# Substitutions in a minibinder against a MafI family immunity protein

The starting design is a 72-residue minibinder that lays two helices against a MafI family immunity protein from Actinomycetes.

Target sequence: MGEEVDFRQAQADILALLNESPITSGDVRADVRELVQVGELGLAFDTLCSWIFEDSLAISRHFYERLKVLGDELEEKAAVNRLDELIVE

Starting design: NRALEILARQRAQRRAQFRRAAQRIENDGGLGKAGKRELKQFHLRQFVPFVRQNQRLTAQVEAEIERLRRLA

Here is the predicted structure of the unmutated complex.
Amino acid sequence: MGEEVDFRQAQADILALLNESPITSGDVRADVRELVQVGELGLAFDTLCSWIFEDSLAISRHFYERLKVLGDELEEKAAVNRLDELIVE
Amino acid sequence: NRALEILARQRAQRRAQFRRAAQRIENDGGLGKAGKRELKQFHLRQFVPFVRQNQRLTAQVEAEIERLRRLA
Repeated sequence: MGEEVDFRQAQADILALLNESPITSGDVRADVRELVQVGELGLAFDTLCSWIFEDSLAISRHFYERLKVLGDELEEKAAVNRLDELIVE
Repeated sequence: NRALEILARQRAQRRAQFRRAAQRIENDGGLGKAGKRELKQFHLRQFVPFVRQNQRLTAQVEAEIERLRRLA
């Protein structure tokens, strides 16, 4: 555990979650991708979670659990915890 | 290296500023969801060009340090 986060894996995980997410806004999706591209993974993840929350978008339990794993790795637990009310499965 | 330390601090300070602005916007009871989205996106679109410039300058400083090390 000499590294805090596997950077390449976290980049891929955020992009996969974005692609599978219920977010439909092209602008929001582009913003998240741009933050990933510049290496601001915490902000990218926070942005993804924030839009799911603010638009009250339904998510599966499986999707939520993936968010939770990554949120723990990126120290963004609060962003994910509030999404538990949006689980429909 | 002092130049690298300054660049890292500038990036951290700007990131903290963005997070504070986003939190203020999210907590603003006078804004609807569309208004919050627009303001957060405005701040984000100011932040990303800053990060790209900061990374470019960091890479330039790192390259200069490596060049000088080879001359010593």

On the binder's first helix, Arg11 and Arg15 pair with target Glu40, while Phe18 and Arg19 rest on target Leu43. The second helix covers the target's Leu35, Val38 and Trp51 and sends basic side chains toward the acidic residues around them. All structures and outcomes here are computed, not measured.

Each trial changes the binder, starting from the best design so far, and only substitutions that improve the prediction are carried forward.

1. Is changing Val51 to Arg and Arg52 to Met bad news for binding? Yes, predicted binding weakens. Arg51 gains a salt bridge to target Glu40 and a hydrogen bond to the backbone of target Val38, but binder Gln55 loses its own bond to that backbone. Met52 gives up the links to target Glu34 and Gln37. Either substitution could be responsible.

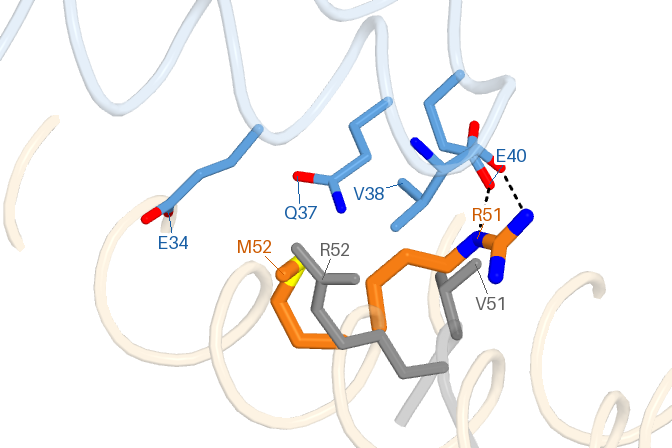
Val51 to Arg and Arg52 to Met near target Glu34, Gln37, Val38 and Glu40, with old side chains gray, new ones orange and target residues blue. Throughout, dashed lines are the polar contacts of just the one model drawn; the text counts only contacts that most of the models share.

2. Does Arg45 to Val with Phe47 to Glu help, hurt or make no difference? It hurts the prediction badly, and the binder can no longer be placed reliably. Arg45 normally pairs with target Asp27 and Asp31, and Phe47 lies against target Leu35, Glu40 and Leu43. Removing salt bridges while bringing an acid toward leucines and another acid plausibly unsettles the interface.

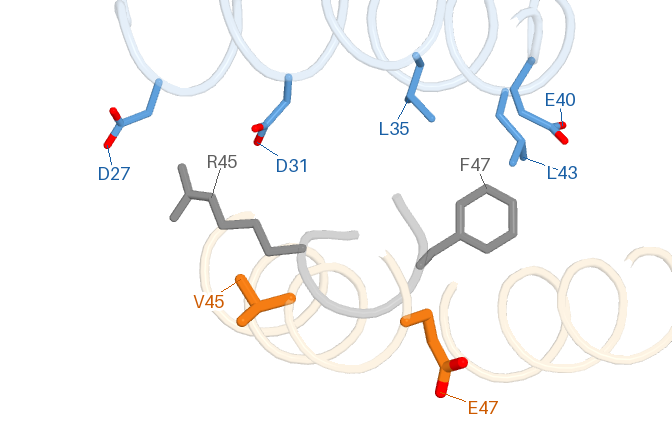
Arg45 to Val and Phe47 to Glu, overlaid on the earlier pose, with target Asp27, Asp31, Leu35, Glu40 and Leu43.

3. Does binding survive Glu26 to Lys and Leu44 to Thr intact? Yes, and it is predicted to improve, so both are kept. Position 26 loses a salt bridge to target Arg82 but no longer holds a negative charge near target Glu54. Thr44 touches target Asp31 and Leu35, as leucine does, and binder Lys40 shifts from target Glu54 to Trp51. Relief of repulsion may contribute, though neither substitution is tested alone.

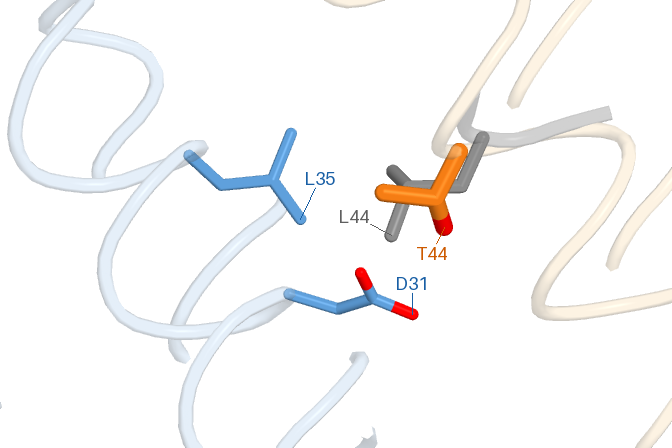
Leu44 to Thr beside target Asp31 and Leu35.

4. Is Arg52 to Phe bad news for the binder? Yes, predicted binding falls sharply. The ring lies against target Gln37 and Val38 but cannot reproduce arginine's hydrogen bond to Gln37 or salt bridge to target Glu34. This trial alone cannot distinguish the cost of those lost bonds from a poor fit of the rigid ring.

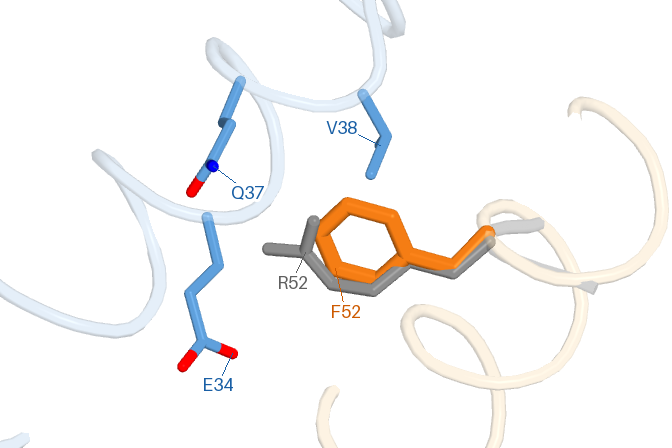
Arg52 to Phe with target Glu34, Gln37 and Val38.

5. How does Arg37 to Lys with Gln55 to Tyr rate: helpful, harmful or neutral? Very harmful, by prediction. Lys37 preserves the contacts with target Trp51 and Asp55. Tyr55 trades a hydrogen bond to the target's Val38 backbone for one to its Glu40, and binder Arg11 loses its hold on both residues. The tyrosine may crowd Arg11 out, although a cost from the lysine cannot be excluded.

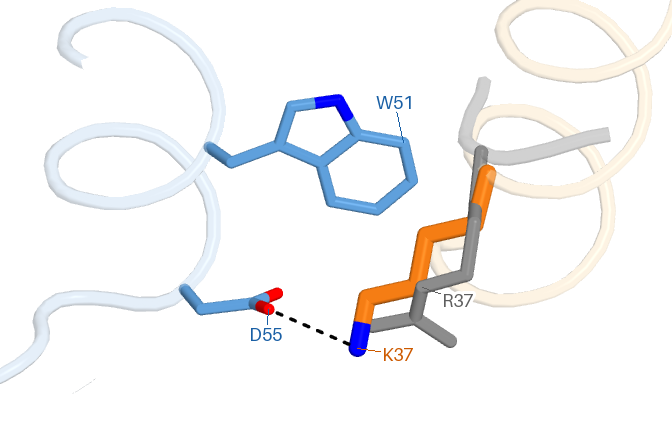
Arg37 to Lys beside target Trp51 and Asp55.

6. Does binding come through Lys33 to Ser intact? Yes, the prediction is about the same, and Lys33 stays. The lysine only grazes target Glu54 and Ser56 here, whereas serine hydrogen-bonds to target Asp55. A bond at the edge of an interface competes with water, which may explain why it adds so little.

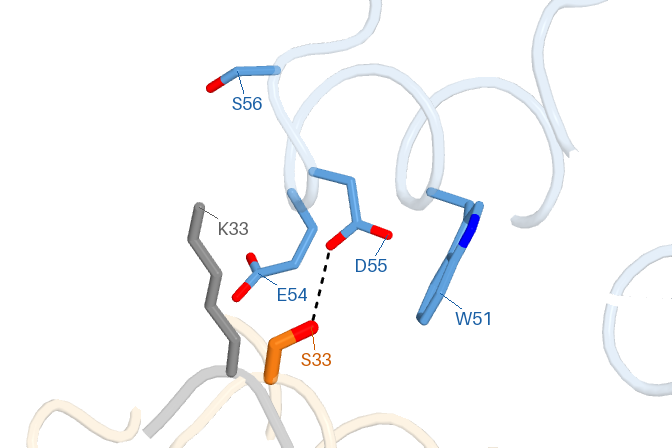
Lys33 to Ser near target Trp51, Glu54, Asp55 and Ser56.

7. Does Gln41 to His spell trouble for binding? No, predicted binding improves, and His41 is carried forward. Glutamine leans on target Trp51, while histidine sits against target Asp27 and Asp31 and hydrogen-bonds to the latter. Binder Arg45 loses its salt bridge to that same aspartate, so the compact polar ring seems to suit this acidic spot well enough to repay the loss.

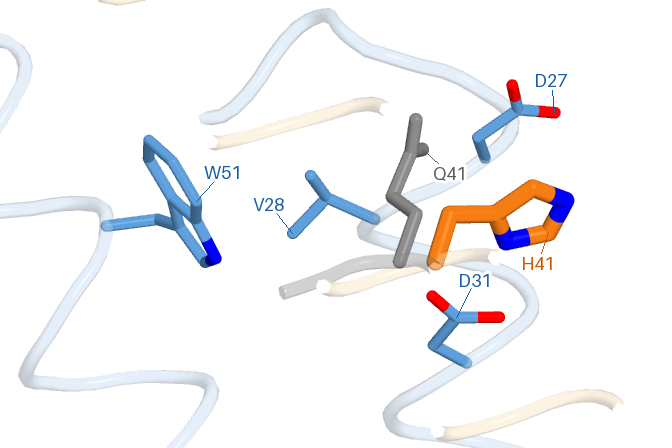
Gln41 to His with target Asp27, Val28, Asp31 and Trp51.

8. Is Arg11 to Leu with Arg37 to Glu a help, a hindrance or neither? A severe hindrance in the prediction, which yields no dependable arrangement of the complex. The two arginines pair with target Glu40 and Asp55, respectively. Leucine cannot form a salt bridge and glutamate should repel aspartate, so the binder probably loses two separate anchors at once.

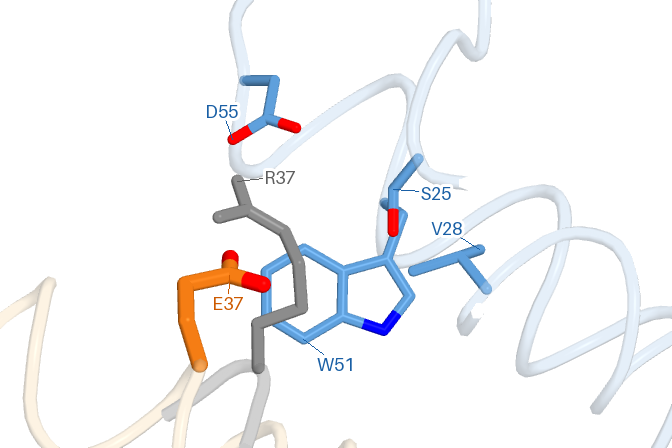
Arg37 to Glu, overlaid on the earlier pose, with target Ser25, Val28, Trp51 and Asp55.

9. Does binding hold up under Phe47 to Leu? Yes, it is predicted to stay about level, and Phe47 remains. The ring rests on target Leu35, Glu40 and Leu43, while the smaller leucine only just reaches the two target leucines. Close aromatic packing here appears to be dispensable.

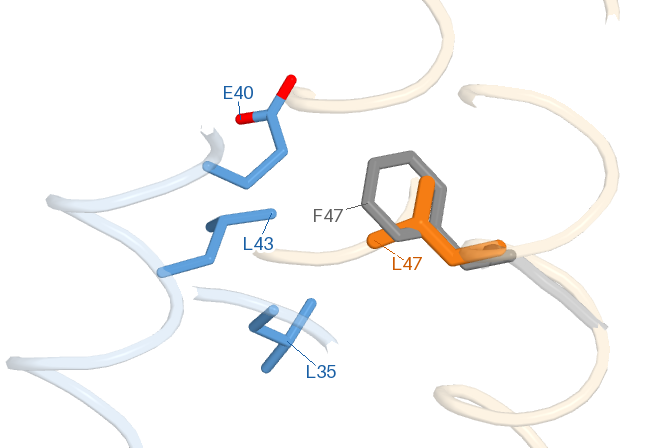
Phe47 to Leu beside target Leu35, Glu40 and Leu43.

10. Is Arg52 to Gln bad news for binding? No, the predicted effect is neither good nor bad, and Arg52 stays. Glutamine keeps the contact with target Val38 but drops the bonds to target Glu34 and Gln37. Phenylalanine loses those bonds too, so its large penalty more likely reflects the ring's shape or nonpolar character.

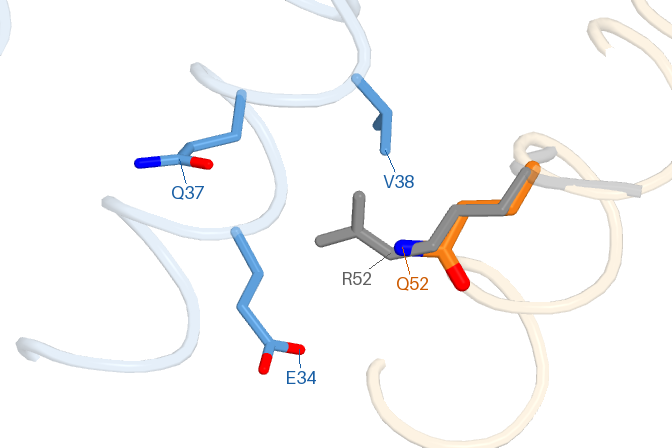
Arg52 to Gln with target Glu34, Gln37 and Val38.

11. Does Thr44 to Ser help, hurt or leave things level? It hurts predicted binding. Threonine touches both Asp31 and Leu35 on the target, whereas serine reaches only Asp31. The two side chains differ by a methyl group, which suggests that this small nonpolar contact with Leu35 matters.

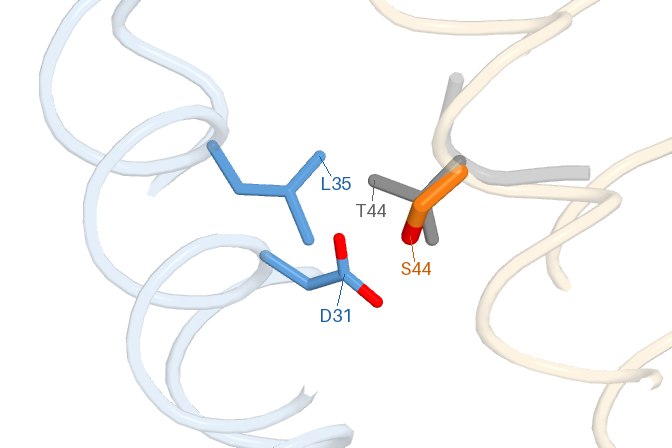
Thr44 to Ser beside target Asp31 and Leu35.

12. Does binding survive Arg11 to Gln and Lys26 to Leu intact? No, it is predicted to weaken greatly. Gln11 makes no lasting contact in place of arginine's bonds to target Val38 and Glu40. Leu26 settles on target Ser50, while binder Arg15 and Arg19 come away from target Leu43. The first helix seems to loosen, though the blame cannot be divided between the substitutions.

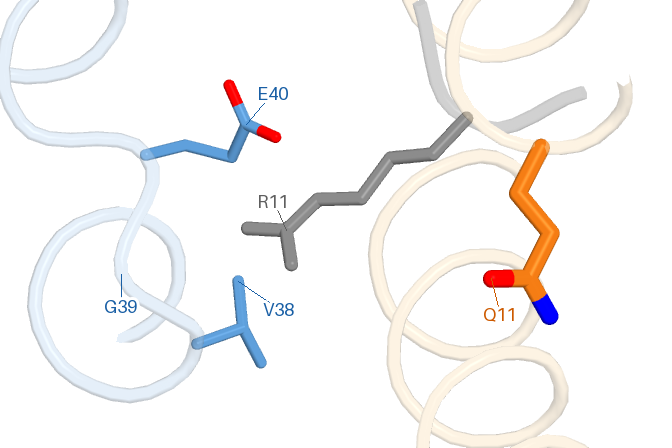
Arg11 to Gln near target Val38, Gly39 and Glu40.

13. Is Phe18 to Leu a setback for the binder? No, predicted binding hardly moves, and Phe18 is retained. Both side chains lie on target Leu43, so a smaller hydrophobic group apparently does the same job. Binder Arg15 loses some packing against target Glu40 without evident cost.

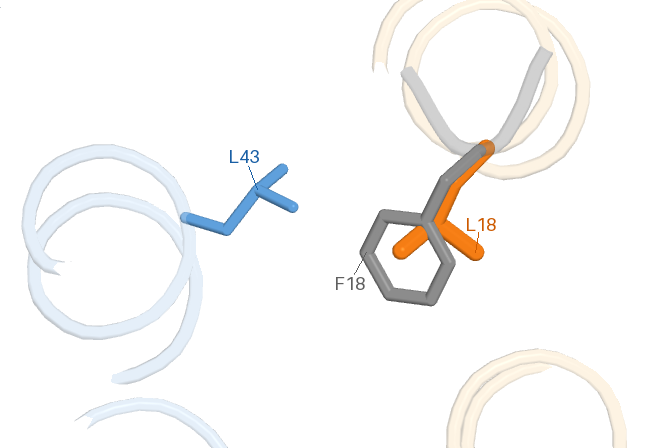
Phe18 to Leu beside target Leu43.

14. How does Lys40 to Trp rate: helpful, harmful or neutral? Helpful, by prediction, and Trp40 joins the best design so far. Lysine touches only target Trp51, while tryptophan spreads across target Thr47, Ser50 and Trp51. Binder Lys26 also gains a hydrogen bond to that serine, and binder Lys36 meets target Trp51. The broad ring probably covers this surface better than a thin, flexible chain.

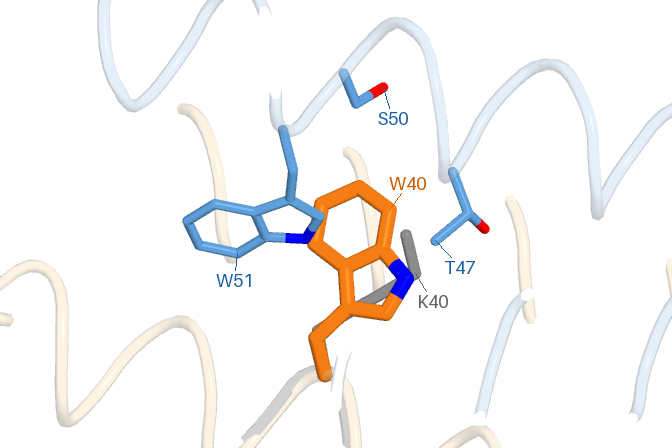
Lys40 to Trp with target Thr47, Ser50 and Trp51.

15. Does binding come through Arg15 to Met intact? No, modelled binding is far weaker. Arginine forms a salt bridge with target Glu40 and rests on target Leu43, but methionine only brushes them. Binder Arg11 also loses its bonds to target Val38 and Glu40, which suggests that Arg15 helps hold its neighbour in place.

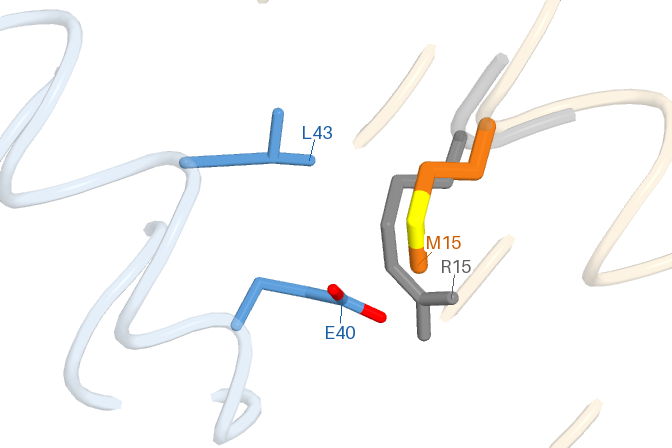
Arg15 to Met beside target Glu40 and Leu43.

16. Is Lys33 to Glu with Arg37 to Met bad news? Yes, predicted binding declines. Met37 still lies on target Val28 and Trp51 but cannot pair with target Asp55. Glu33 gives up a hydrogen bond to the target's Glu54 backbone and brings a negative charge close to Asp55. Exchanging attraction for repulsion at that aspartate is a likely cause.

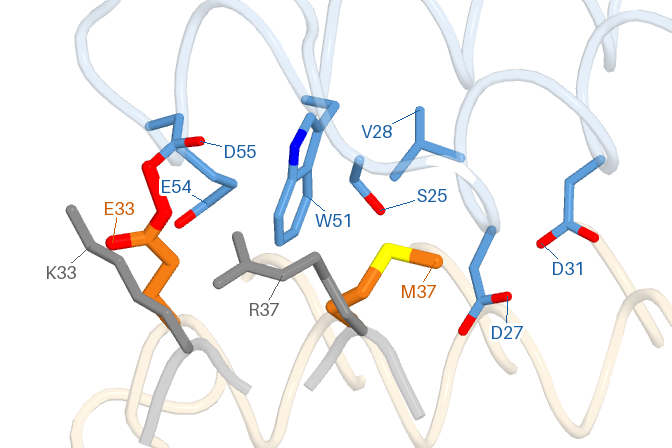
Lys33 to Glu and Arg37 to Met near target Val28, Trp51, Glu54 and Asp55.

17. Does Arg11 to Thr with Lys36 to Leu help, hurt or make no difference? It hurts predicted binding greatly. The short threonine scarcely reaches target Glu40, losing both the salt bridge there and the bond to target Val38. Leu36 largely withdraws from target Trp51. Both may contribute, but losing the Arg11 contacts again accompanies a steep drop.

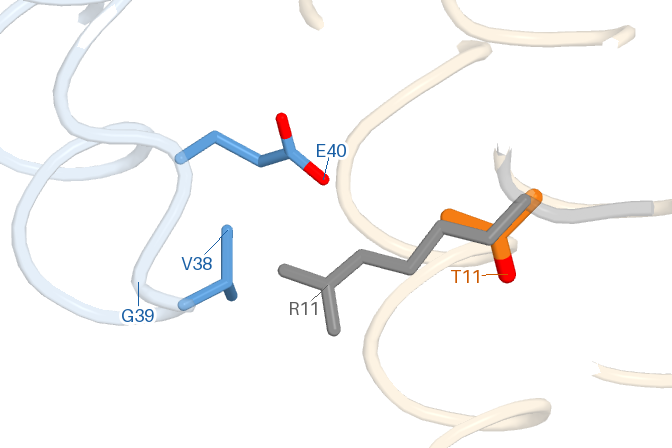
Arg11 to Thr near target Val38, Gly39 and Glu40.

18. Does binding withstand Lys33 to Leu? Yes, the prediction is essentially unchanged, and Lys33 stays. Leucine rests against target Glu54 instead of hydrogen-bonding to its backbone. Together with the serine result, this suggests that position 33 does not need a positive charge.

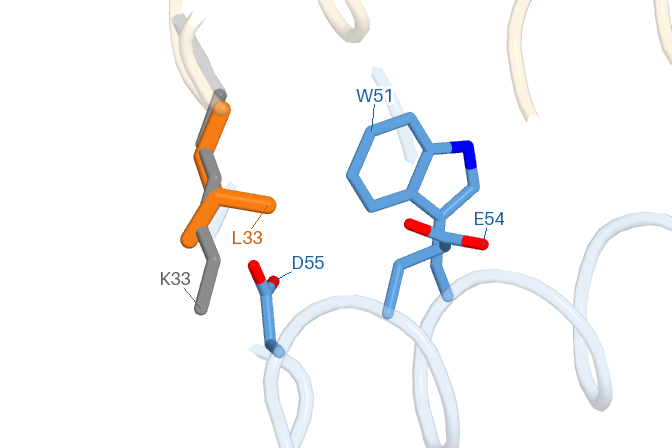
Lys33 to Leu with target Trp51, Glu54 and Asp55.

19. Does Lys26 to Tyr with Arg52 to His spell trouble? Yes, computed binding is much weaker. Tyr26 replaces a hydrogen bond to target Ser50 with packing on target Ser50, Phe53 and Glu54 and a bond to target Arg82. His52 retains only the contact with target Val38. Glutamine does the same harmlessly, so the contacts do not explain the drop. A ring at 52 may fit poorly, but the tyrosine could also be at fault.

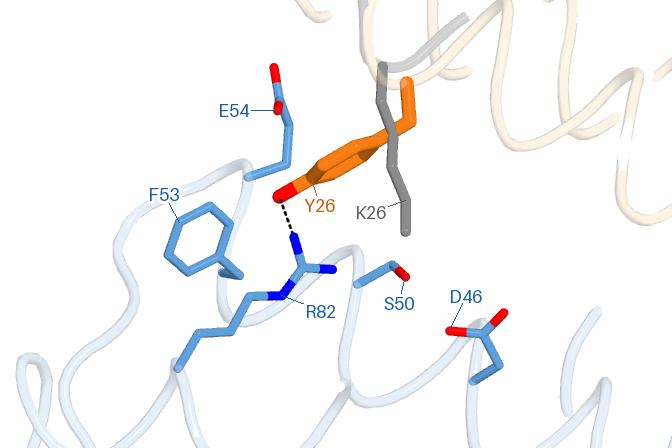
Lys26 to Tyr near target Asp46, Ser50, Phe53, Glu54 and Arg82.

The best design overall comes from trial 14 and carries Glu26 to Lys, Lys40 to Trp, Gln41 to His and Leu44 to Thr. Its predicted binding is far better than the starting design's, and its interface is modelled with confidence.

Final design: NRALEILARQRAQRRAQFRRAAQRIKNDGGLGKAGKRELWHFHTRQFVPFVRQNQRLTAQVEAEIERLRRLA

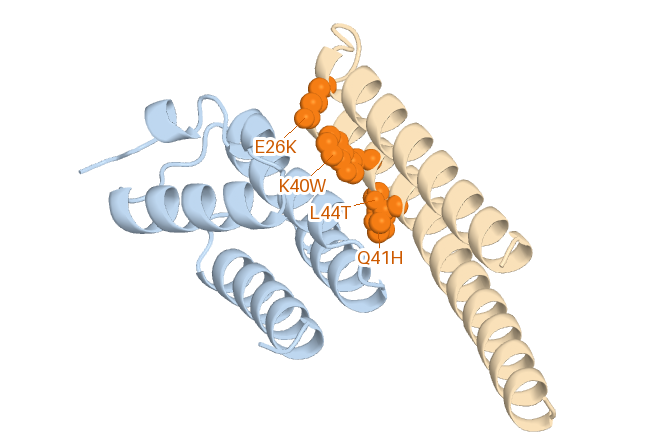
The whole final complex, with the target pale blue, the binder pale orange and side chains that differ from the start as orange spheres.

Against this target, the predictions favor arginines at binder positions 11 and 15, facing target Glu40. The evidence is direct for Arg15 and circumstantial but consistent for Arg11. Arg37 also looks worth keeping opposite target Asp55, though it is never changed alone. Along the second helix, the predictions favor a broad aromatic side chain at 40 over target Thr47, Ser50 and Trp51, histidine at 41 against target Asp31, and threonine over serine at 44 to reach target Leu35. Lysine at 26 belongs to the favored combination, with its own share uncertain.

Other binder positions allow more freedom: 18 and 47 accept leucine, 33 accepts serine or leucine, and 52 accepts glutamine. The predictions argue against a ring at 52, against acidic side chains beside the target's own acids, and especially against changes that pull the binder's arginines away from target Glu40.